# Designing a nanobody against ribonuclease P protein

The target was the ribonuclease P protein component from Candidatus Firestonebacteria.

Target sequence: MIDSLTSNEVKKLFEKGKRIRGRDISLIIGESGSGHFRFAVLPAKVKPAVKRNAVRRAVREAVRNLREELPKKKTAAIITSEKILKKSKEEILSIVKKMFTESGLL

Starting nanobody, numbered sequentially along the chain: EVQLVESGGGLVQPGGSLRLSCAASGYTSEFVFMGWYRQAPGKGREFVAAITNDGDTFYADSVKGRFTISRDNSKNTVYLQMNSLRAEDTAVYYCAAESVDDDPKDYWGQGTQVTVSS

In silico complex, binder last:
Amino acid sequence: MIDSLTSNEVKKLFEKGKRIRGRDISLIIGESGSGHFRFAVLPAKVKPAVKRNAVRRAVREAVRNLREELPKKKTAAIITSEKILKKSKEEILSIVKKMFTESGLL
Amino acid sequence: EVQLVESGGGLVQPGGSLRLSCAASGYTSEFVFMGWYRQAPGKGREFVAAITNDGDTFYADSVKGRFTISRDNSKNTVYLQMNSLRAEDTAVYYCAAESVDDDPKDYWGQGTQVTVSS
């Protein structure tokens, strides 16, 4: 599992990404050529750097807890807002797991 | 209604430079990706560069070291500085953006012509 996207993966997300809207997070799902699950967390409508970093850390932690179950041939852009910070660590994991399951990543 | 409008294209000699701009209108939220594709005559559309709302940049191998993408998030505007231009960079350049108000969509501009010729 790698917390970054390559240029080719970004290209594929723009061209052929599967877009999935959720209440708390949204996903754009693409293909990985690296043999690892790769992802980026994109805080939407979050201006302060401290809050953007907090959003990234919270979602990264949830994704890290799922690492053994993640597909090695997929990428994801994970889009969320600072509202995710009002949730507990356990709630964030549940939200991410639910969305990954519904999108076919799990 | 979201509209992406490219500008800055033109005719330039090999080795020259151009700066493309793409301004978004009709959208009040932030794009999570903005970027550039190009299409040369008789070829398919080719990825050029992209930038995230956090400023992370991505480039096609063919343009690395010559092109620089940047953005002004306060204006939903993306730029492409193109240096050391070559004949093979001749193409129509399209701006693209990925919107997020919890419903990701892609948007495309109409394109601007870049011609690199002696």
């Amino acid at each position: 599992m790698i917390d970054s996207l390559t240029s080719n993966e970004v290209k594929k997300l723009f061209e052929k990404g599967k877009r999935i809207r959720g209440r708390d997070i949204s996903l754009i799902i693409g293909e990985s050529g690296s043999g690892h699950f790769r992802f980026a967390v994109l805080p939407a409508k979050v201006k302060p750097a401290v809050k953007r970093n907090a959003v990234r850390r919270a979602v990264r932690e949830a994704v890290r807890n799922l690492r053994e179950e993640l597909p090695k041939k997929k990428t994801a852009a994970i889009i969320t807002s600072e509202k995710i910070l009002k949730k507990s660590k356990e709630e964030i994991l549940s939200i991410v797991k639910k969305m990954f399951t519904e999108s076919g990543l799990l | 209604e979201v509209q992406l409008v490219e500008s800055g294209g033109g005719l330039v000699q090999p080795g020259g430079s151009l700066r493309l701009s793409c301004a978004a209108s009709g959208y009040t939220s932030e794009f999570v990706f903005m970027g550039w594709y190009r299409q040369a005559p008789g070829k398919g559309r080719e990825f050029v560069a992209a930038i995230t709302n956090d400023g992370d940049t991505f480039y096609a191998d063919s343009v690395k070291g010559r092109f620089t993408i940047s953005r002004d998030n306060s204006k939903n505007t993306v730029y492409l500085q193109m240096n050391s231009l070559r004949a093979e960079d001749t193409a129509v350049y399209y701006c693209a953006a990925e919107s997020v108000d919890d419903d990701p969509k892609d948007y495309w501009g109409q394109g601007t012509q870049v011609t690199v010729s002696s």

Every structure was computed, and every verdict on binding came from a predicted interface rather than a measurement.

## The CDR3 loop

Trial 1 made the CDR3 swap V100F in the starting design, which had no reliable pose and thus no contacts to assign. Incorporating V100F was predicted to reduce affinity. The variant also lacked a dependable pose, so contacts could not explain the loss. The starting design remained the template, meaning the best design so far.

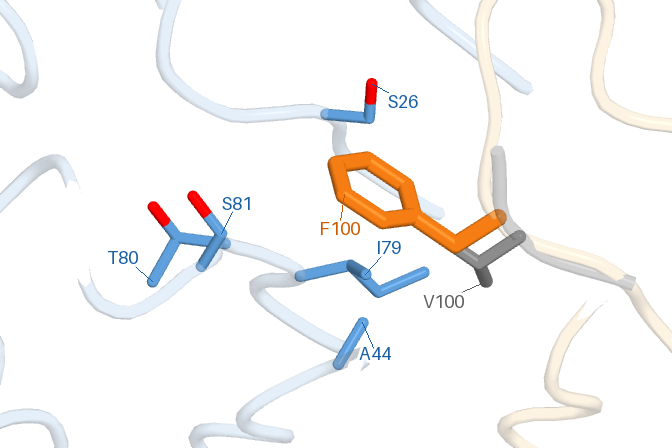
The binder's V100F near target S26, A44 and I79, with the old side chain gray, the new one orange and target residues blue. Dashes in these pictures mark polar contacts in a single prediction; only those that persist from model to model count as bonds in the text.

Trial 2 tried D106H, at another CDR3 residue with no assignable partners. When it was introduced, predicted binding improved, and the variant became the template. H106 lay against the target's F14 and hydrogen-bonded to its R19. A histidine offers both a flat ring and polar nitrogens, which probably suited these neighbors better than a short carboxylate.

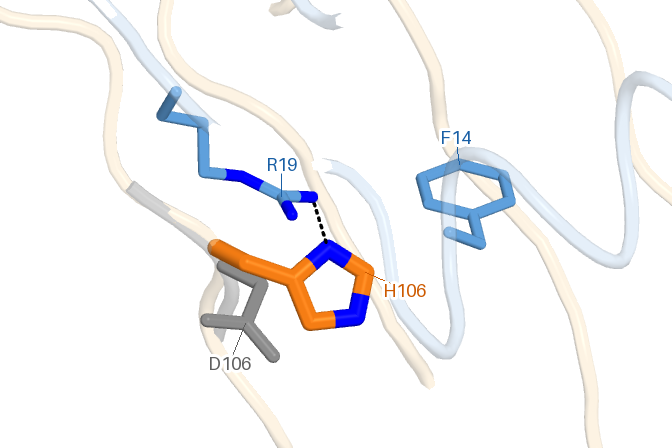
The binder's D106H with target F14 and R19.

Trial 3 replaced that histidine, the partner of target F14 and R19, through H106R. Edited this way, the binder was expected to bind about as strongly, and the template kept H106. The arginine hydrogen-bonded to the backbone of target L13, F14 and E15, and a few contacts appeared elsewhere. However, its positive charge sat close to the target's R19, and repulsion may have cancelled the gains.

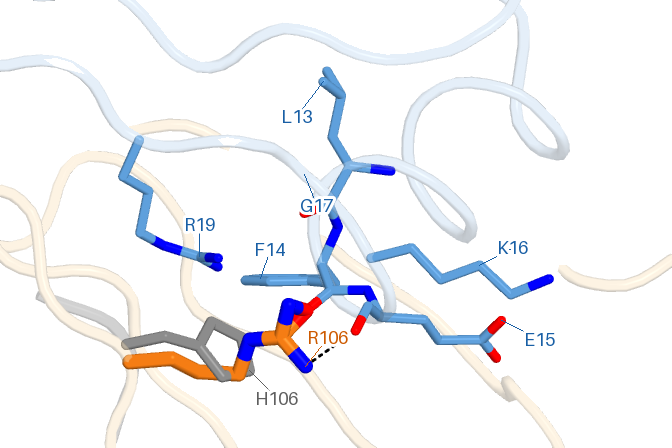
The binder's H106R with target L13, F14, E15 and R19.

## Where CDR1 and CDR3 meet the target

Trial 4 made F33Y in CDR1, where the phenylalanine rested on the target's helix residues V10 and F14 and strand residue L42. Incorporating F33Y lowered predicted affinity, and the swap was dropped. The variant could not be placed with confidence. Tyrosine adds only a hydroxyl, but burying that group among nonpolar side chains was probably costly.

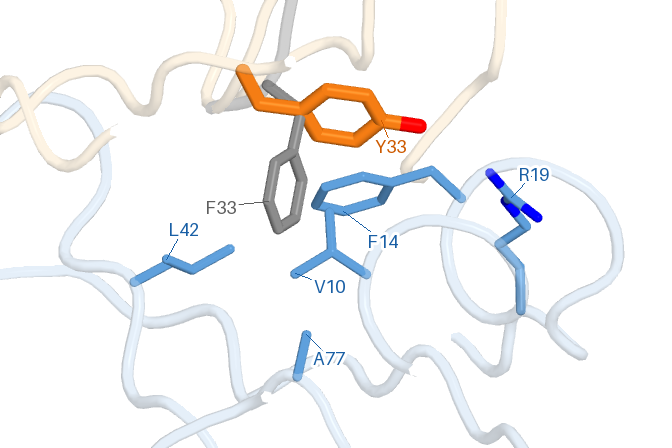
The binder's F33Y with target V10, F14 and L42.

Trial 5 combined A97T and D101S in CDR3. The binder's A97 had no consistent partner, while D101 formed a salt bridge with target K45. With both introduced, modelled binding weakened, and neither was kept. No reliable pose remained. Losing the charge pair may have mattered, but so might a branched threonine at the loop's base.

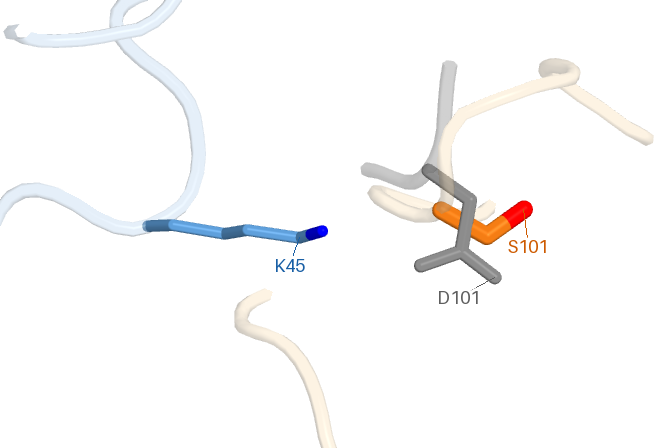
The binder's D101S with target K45.

Trial 6 returned to the ring touching target V10, F14 and L42, with F33A. So edited, the binder was predicted to bind less strongly, and F33 stayed. Again the model found no convincing placement. A methyl group presumably left the patch unfilled. Together with the tyrosine result, this suggested a site that needed bulk without polarity.

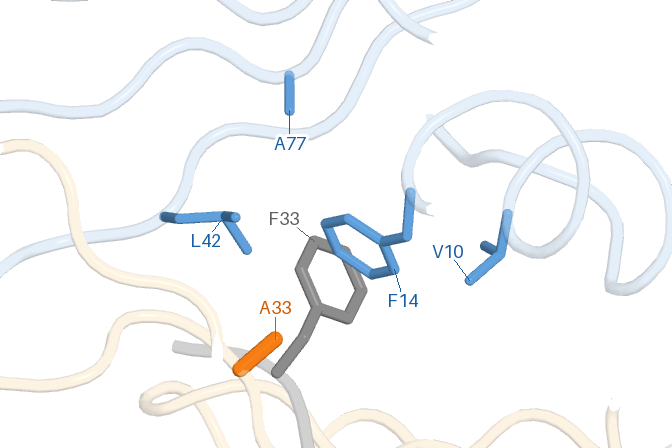
The binder's F33A with target V10, F14 and L42.

Trial 7 made E98I in CDR3, where the glutamate formed a salt bridge with target R19 and leaned on I28. Incorporating E98I greatly boosted predicted affinity, giving a new template. The isoleucine nestled against target F14 and I28. Elsewhere, binder A96 reached F14, framework Y37 hydrogen-bonded to target E15, and binder E30 bonded to the backbone of K45. The glutamate had probably been holding a charge against a greasy surface, so nonpolar packing was worth more here than the salt bridge.

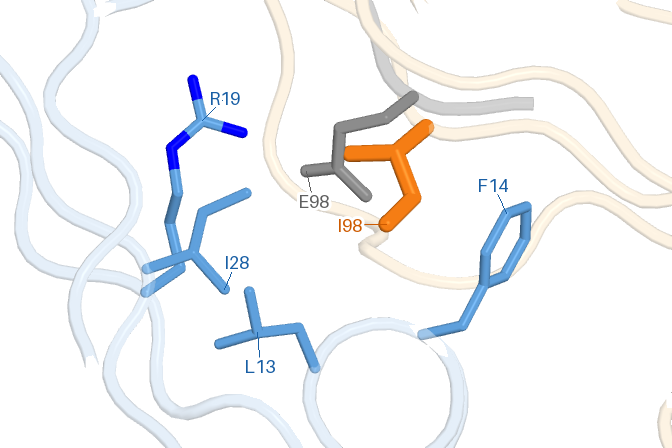
The binder's E98I with target L13, F14, R19 and I28.

Trial 8 paired S29T with F33R in CDR1. S29 only grazed target K45, whereas F33 still covered V10, F14 and L42. When the pair was introduced, predicted binding weakened sharply, and both swaps were discarded. No trustworthy pose emerged. A charge in the nonpolar patch was the likelier cause, given the other results at position 33, although S29T was never tested alone.

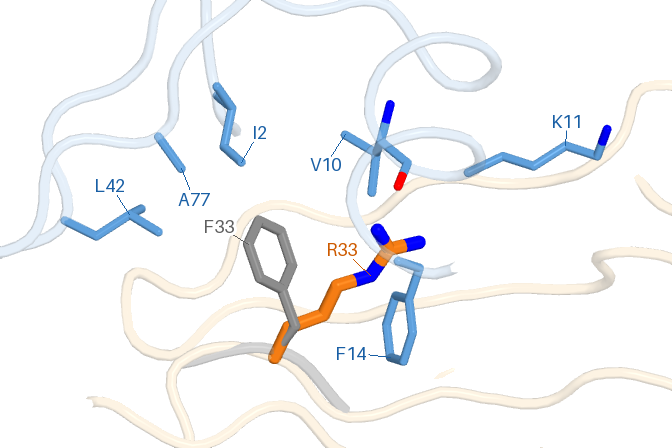
The binder's F33R, laid onto the earlier design's pose, with target V10, F14 and L42.

Trial 9 combined T52W in CDR2 with H106F in CDR3. T52 touched target L42, and H106 now both lay against F14 and hydrogen-bonded to its backbone. With these swaps the binder was expected to bind far less strongly, so the template stood. The pose became uncertain. Tryptophan may have been too large, and phenylalanine could not make the side-chain hydrogen bonds available to histidine or arginine. Either could have been responsible.

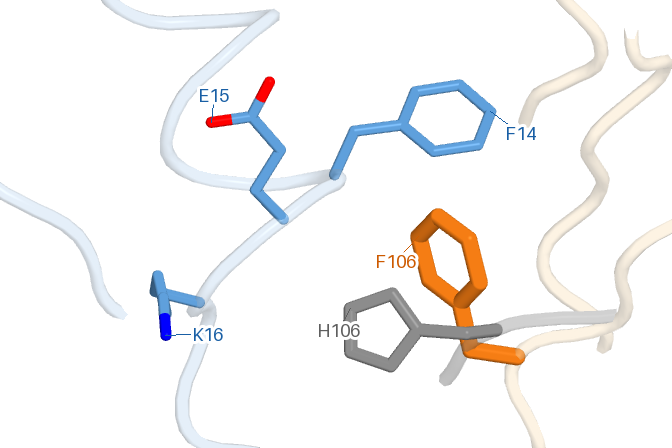
The binder's H106F, laid onto the earlier design's pose, with target F14, E15 and K16.

## CDR2 and the neighboring CDR1

Trial 10 made V32W in CDR1 and D54S in CDR2. V32 rested on target I79, and D54 formed salt bridges with R52 and R56 on a target helix. Incorporating both cut predicted affinity severely, and they were set aside. The tryptophan lay on target I28, L42 and A77 instead, the serine scarcely reached the arginines, and binder Y37 lost its bond to E15. The missing salt bridges offered a plausible explanation, but the bulky ring could also have displaced the binder.

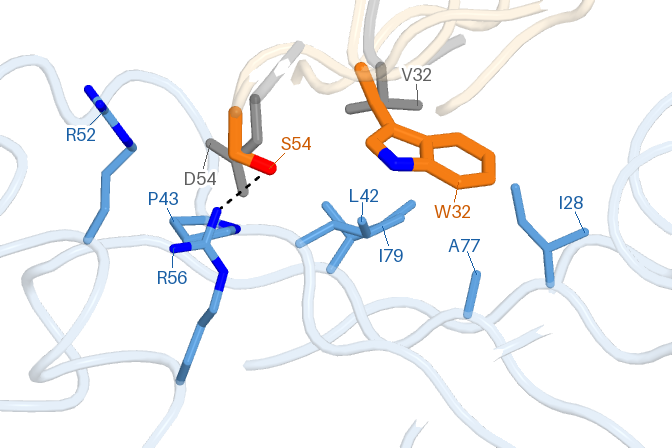
The binder's V32W and D54S with target I28, L42, R52, R56, A77 and I79.

Trial 11 tested N53D in CDR2, where the asparagine hydrogen-bonded to the backbone of target P43. When it was introduced, modelled binding became much weaker, and N53 was retained. The aspartate only brushed P43. Proline's backbone offers a carbonyl but no NH, so its partner must donate a hydrogen bond. Asparagine can and charged aspartate cannot, which probably explained so large a loss from so similar a shape.

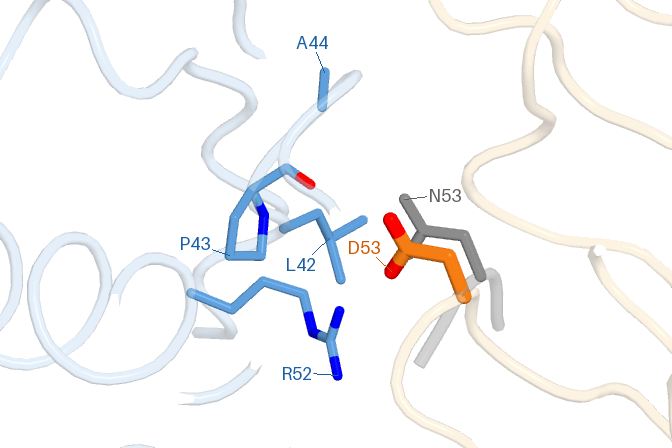
The binder's N53D with target L42, P43, A44 and R52.

Trial 12 made E30Q in CDR1, where the glutamate hydrogen-bonded to the backbone of target K45. Thus edited, the binder was predicted to bind about as strongly, and the template kept E30. The glutamine merely skimmed target A44 and K45. Apparently the bond to this loop contributed little, a reminder that backbone hydrogen bonds differ widely in value.

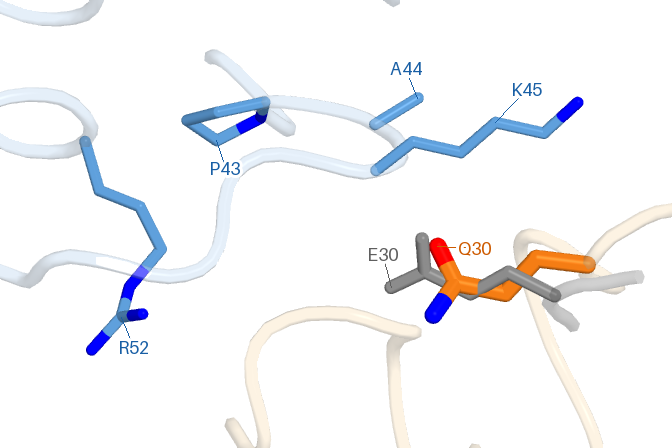
The binder's E30Q with target A44 and K45.

Trial 13 combined A50R and D56F in CDR2. A50 sat against target F14, while D56 had no lasting contact. Incorporating them reduced predicted affinity greatly, and neither was carried forward. The variant had no credible pose. A long, charged arginine may not have fitted where a methyl group met F14, though D56F could have contributed.

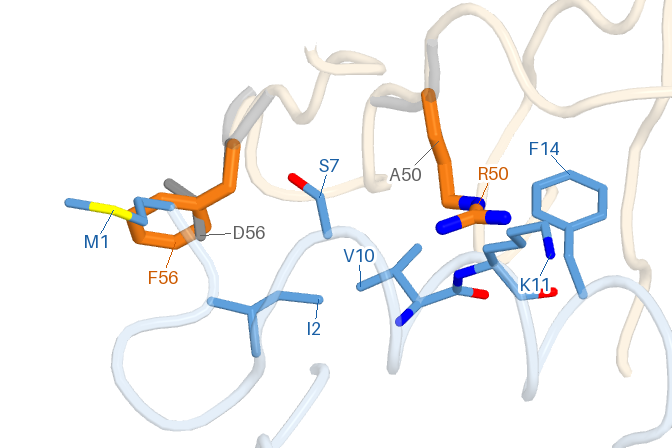
The binder's A50R and D56F, laid onto the earlier design's pose, with target S7, V10, K11 and F14.

Trial 14 paired A50H with F58M, also in CDR2. A50 again began beside target F14, and F58 covered T6, S7 and V10. With these introduced, expected binding fell steeply, leaving the template unchanged. No placement was reliable. Both failures involving position 50 were consistent with a tight space there, but each came with a second swap, here the loss of an aromatic ring.

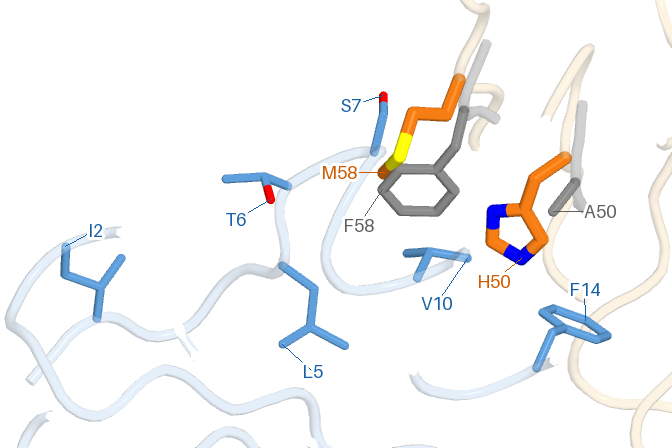
The binder's F58M and A50H with target T6, S7, V10 and F14.

Trial 15 made F58Y and Y59F in CDR2. F58 lay over target T6, S7 and V10, and the backbone of Y59 hydrogen-bonded to S7. With this pair, the binder was predicted to bind more strongly, and both swaps entered the template. Y58 contacted target L5, S7 and V10, while F59 kept the backbone bond. Binder F33 gained target L13, E30 gained A44, and the backbone of S99 bonded to R19, although H106 lost its bond to the F14 backbone. The binder may have settled more snugly, but neither swap could be credited alone.

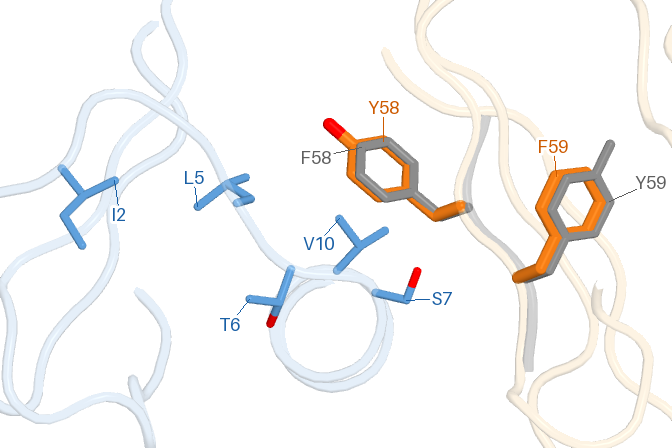
The binder's F58Y and Y59F with target L5, T6, S7 and V10.

## The charged surfaces facing CDR3 and CDR2

Trial 16 made K105S in CDR3, where the lysine hardly touched target F14. Incorporating K105S raised predicted affinity, and the variant became the template. The serine tucked against target R19. Binder F33 extended its contacts to I28 and A77, and framework F47 met F14, while E30 let go of A44 and P104 of G17. Removing a long, positive side chain near an arginine probably allowed a closer approach.

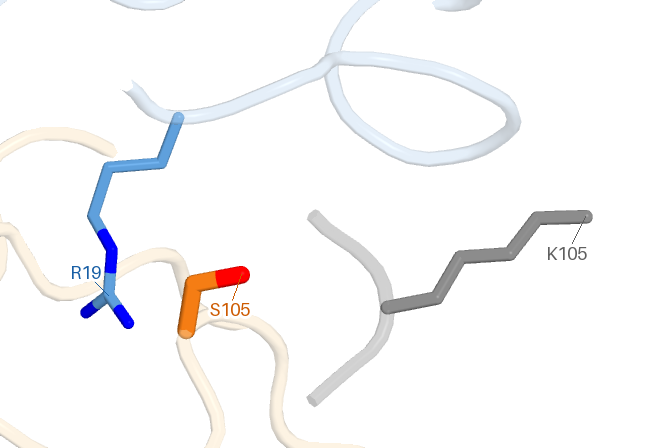
The binder's K105S with target R19, the old binder laid onto the new pose.

Trial 17 combined D54T in CDR2 with S105N in CDR3. D54 touched target P43 and formed salt bridges with R52 and R56, while S105 rested on R19. When both were introduced, predicted binding weakened, and they were not kept. The threonine retained P43 but lost the salt bridges, and the asparagine only grazed R19 and I28. Binder V100 and D102 gained contacts, but F33, F47 and I98 each gave up some nonpolar packing. Both trials that removed D54 fared worse, suggesting that its charge mattered, though neither isolated it.

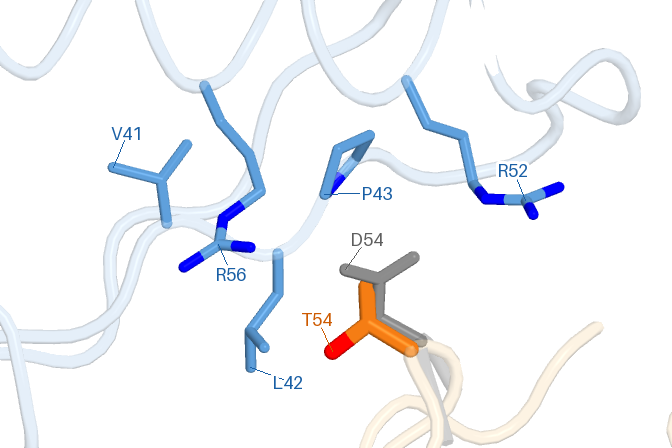
The binder's D54T with target P43, R52 and R56.

## What the target wanted

The best design was the template from trial 16, carrying F58Y, Y59F, E98I, K105S and D106H. It had a confidently modelled interface and was predicted to bind far better than the start.

Its sequence: EVQLVESGGGLVQPGGSLRLSCAASGYTSEFVFMGWYRQAPGKGREFVAAITNDGDTYFADSVKGRFTISRDNSKNTVYLQMNSLRAEDTAVYYCAAISVDDDPSHYWGQGTQVTVSS

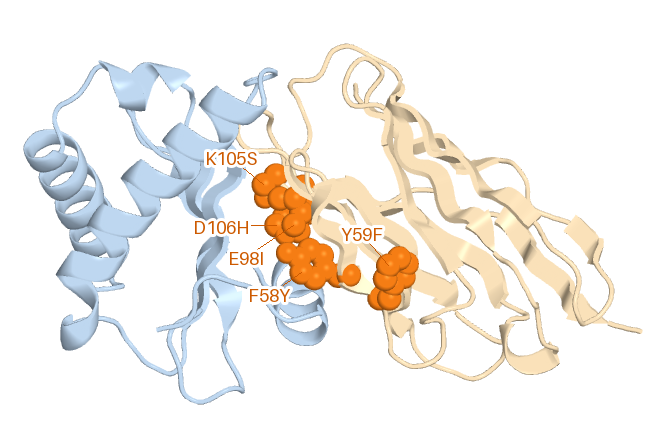
The whole final complex, with the target pale blue, the binder pale orange and the side chains that differ from the start as orange spheres.

Above all, the predictions favored covering the target's nonpolar patch of V10, L13, F14, I28, L42 and A77. Binder F33 spanned it, I98 joined in, and Y37, F47, A50 and A96 gathered around F14. Position 33 did best as phenylalanine, and position 98 with a hydrophobic side chain. With less certainty, the results favored a small residue at 50 and an aromatic ring at 58, over the target's N-terminal stretch.

Around that patch, the models preferred matched polar groups: a hydrogen-bond donor at binder 53 for the P43 backbone, probably an acid at 54 for R52 and R56, and a hydrogen-bonding residue such as histidine at 106. Beside the target's R19 and R21, which the CDR3 backbone and D103 engaged, a small, neutral residue at 105 did best. Position 30 tolerated losing its charge.

The predictions argued against charge or a hydroxyl in the nonpolar patch, shrinking F33, an acid at 53 and a lysine at 105. Bulky replacements at 32, 50 and 52 also looked risky, although they were only tried alongside other swaps.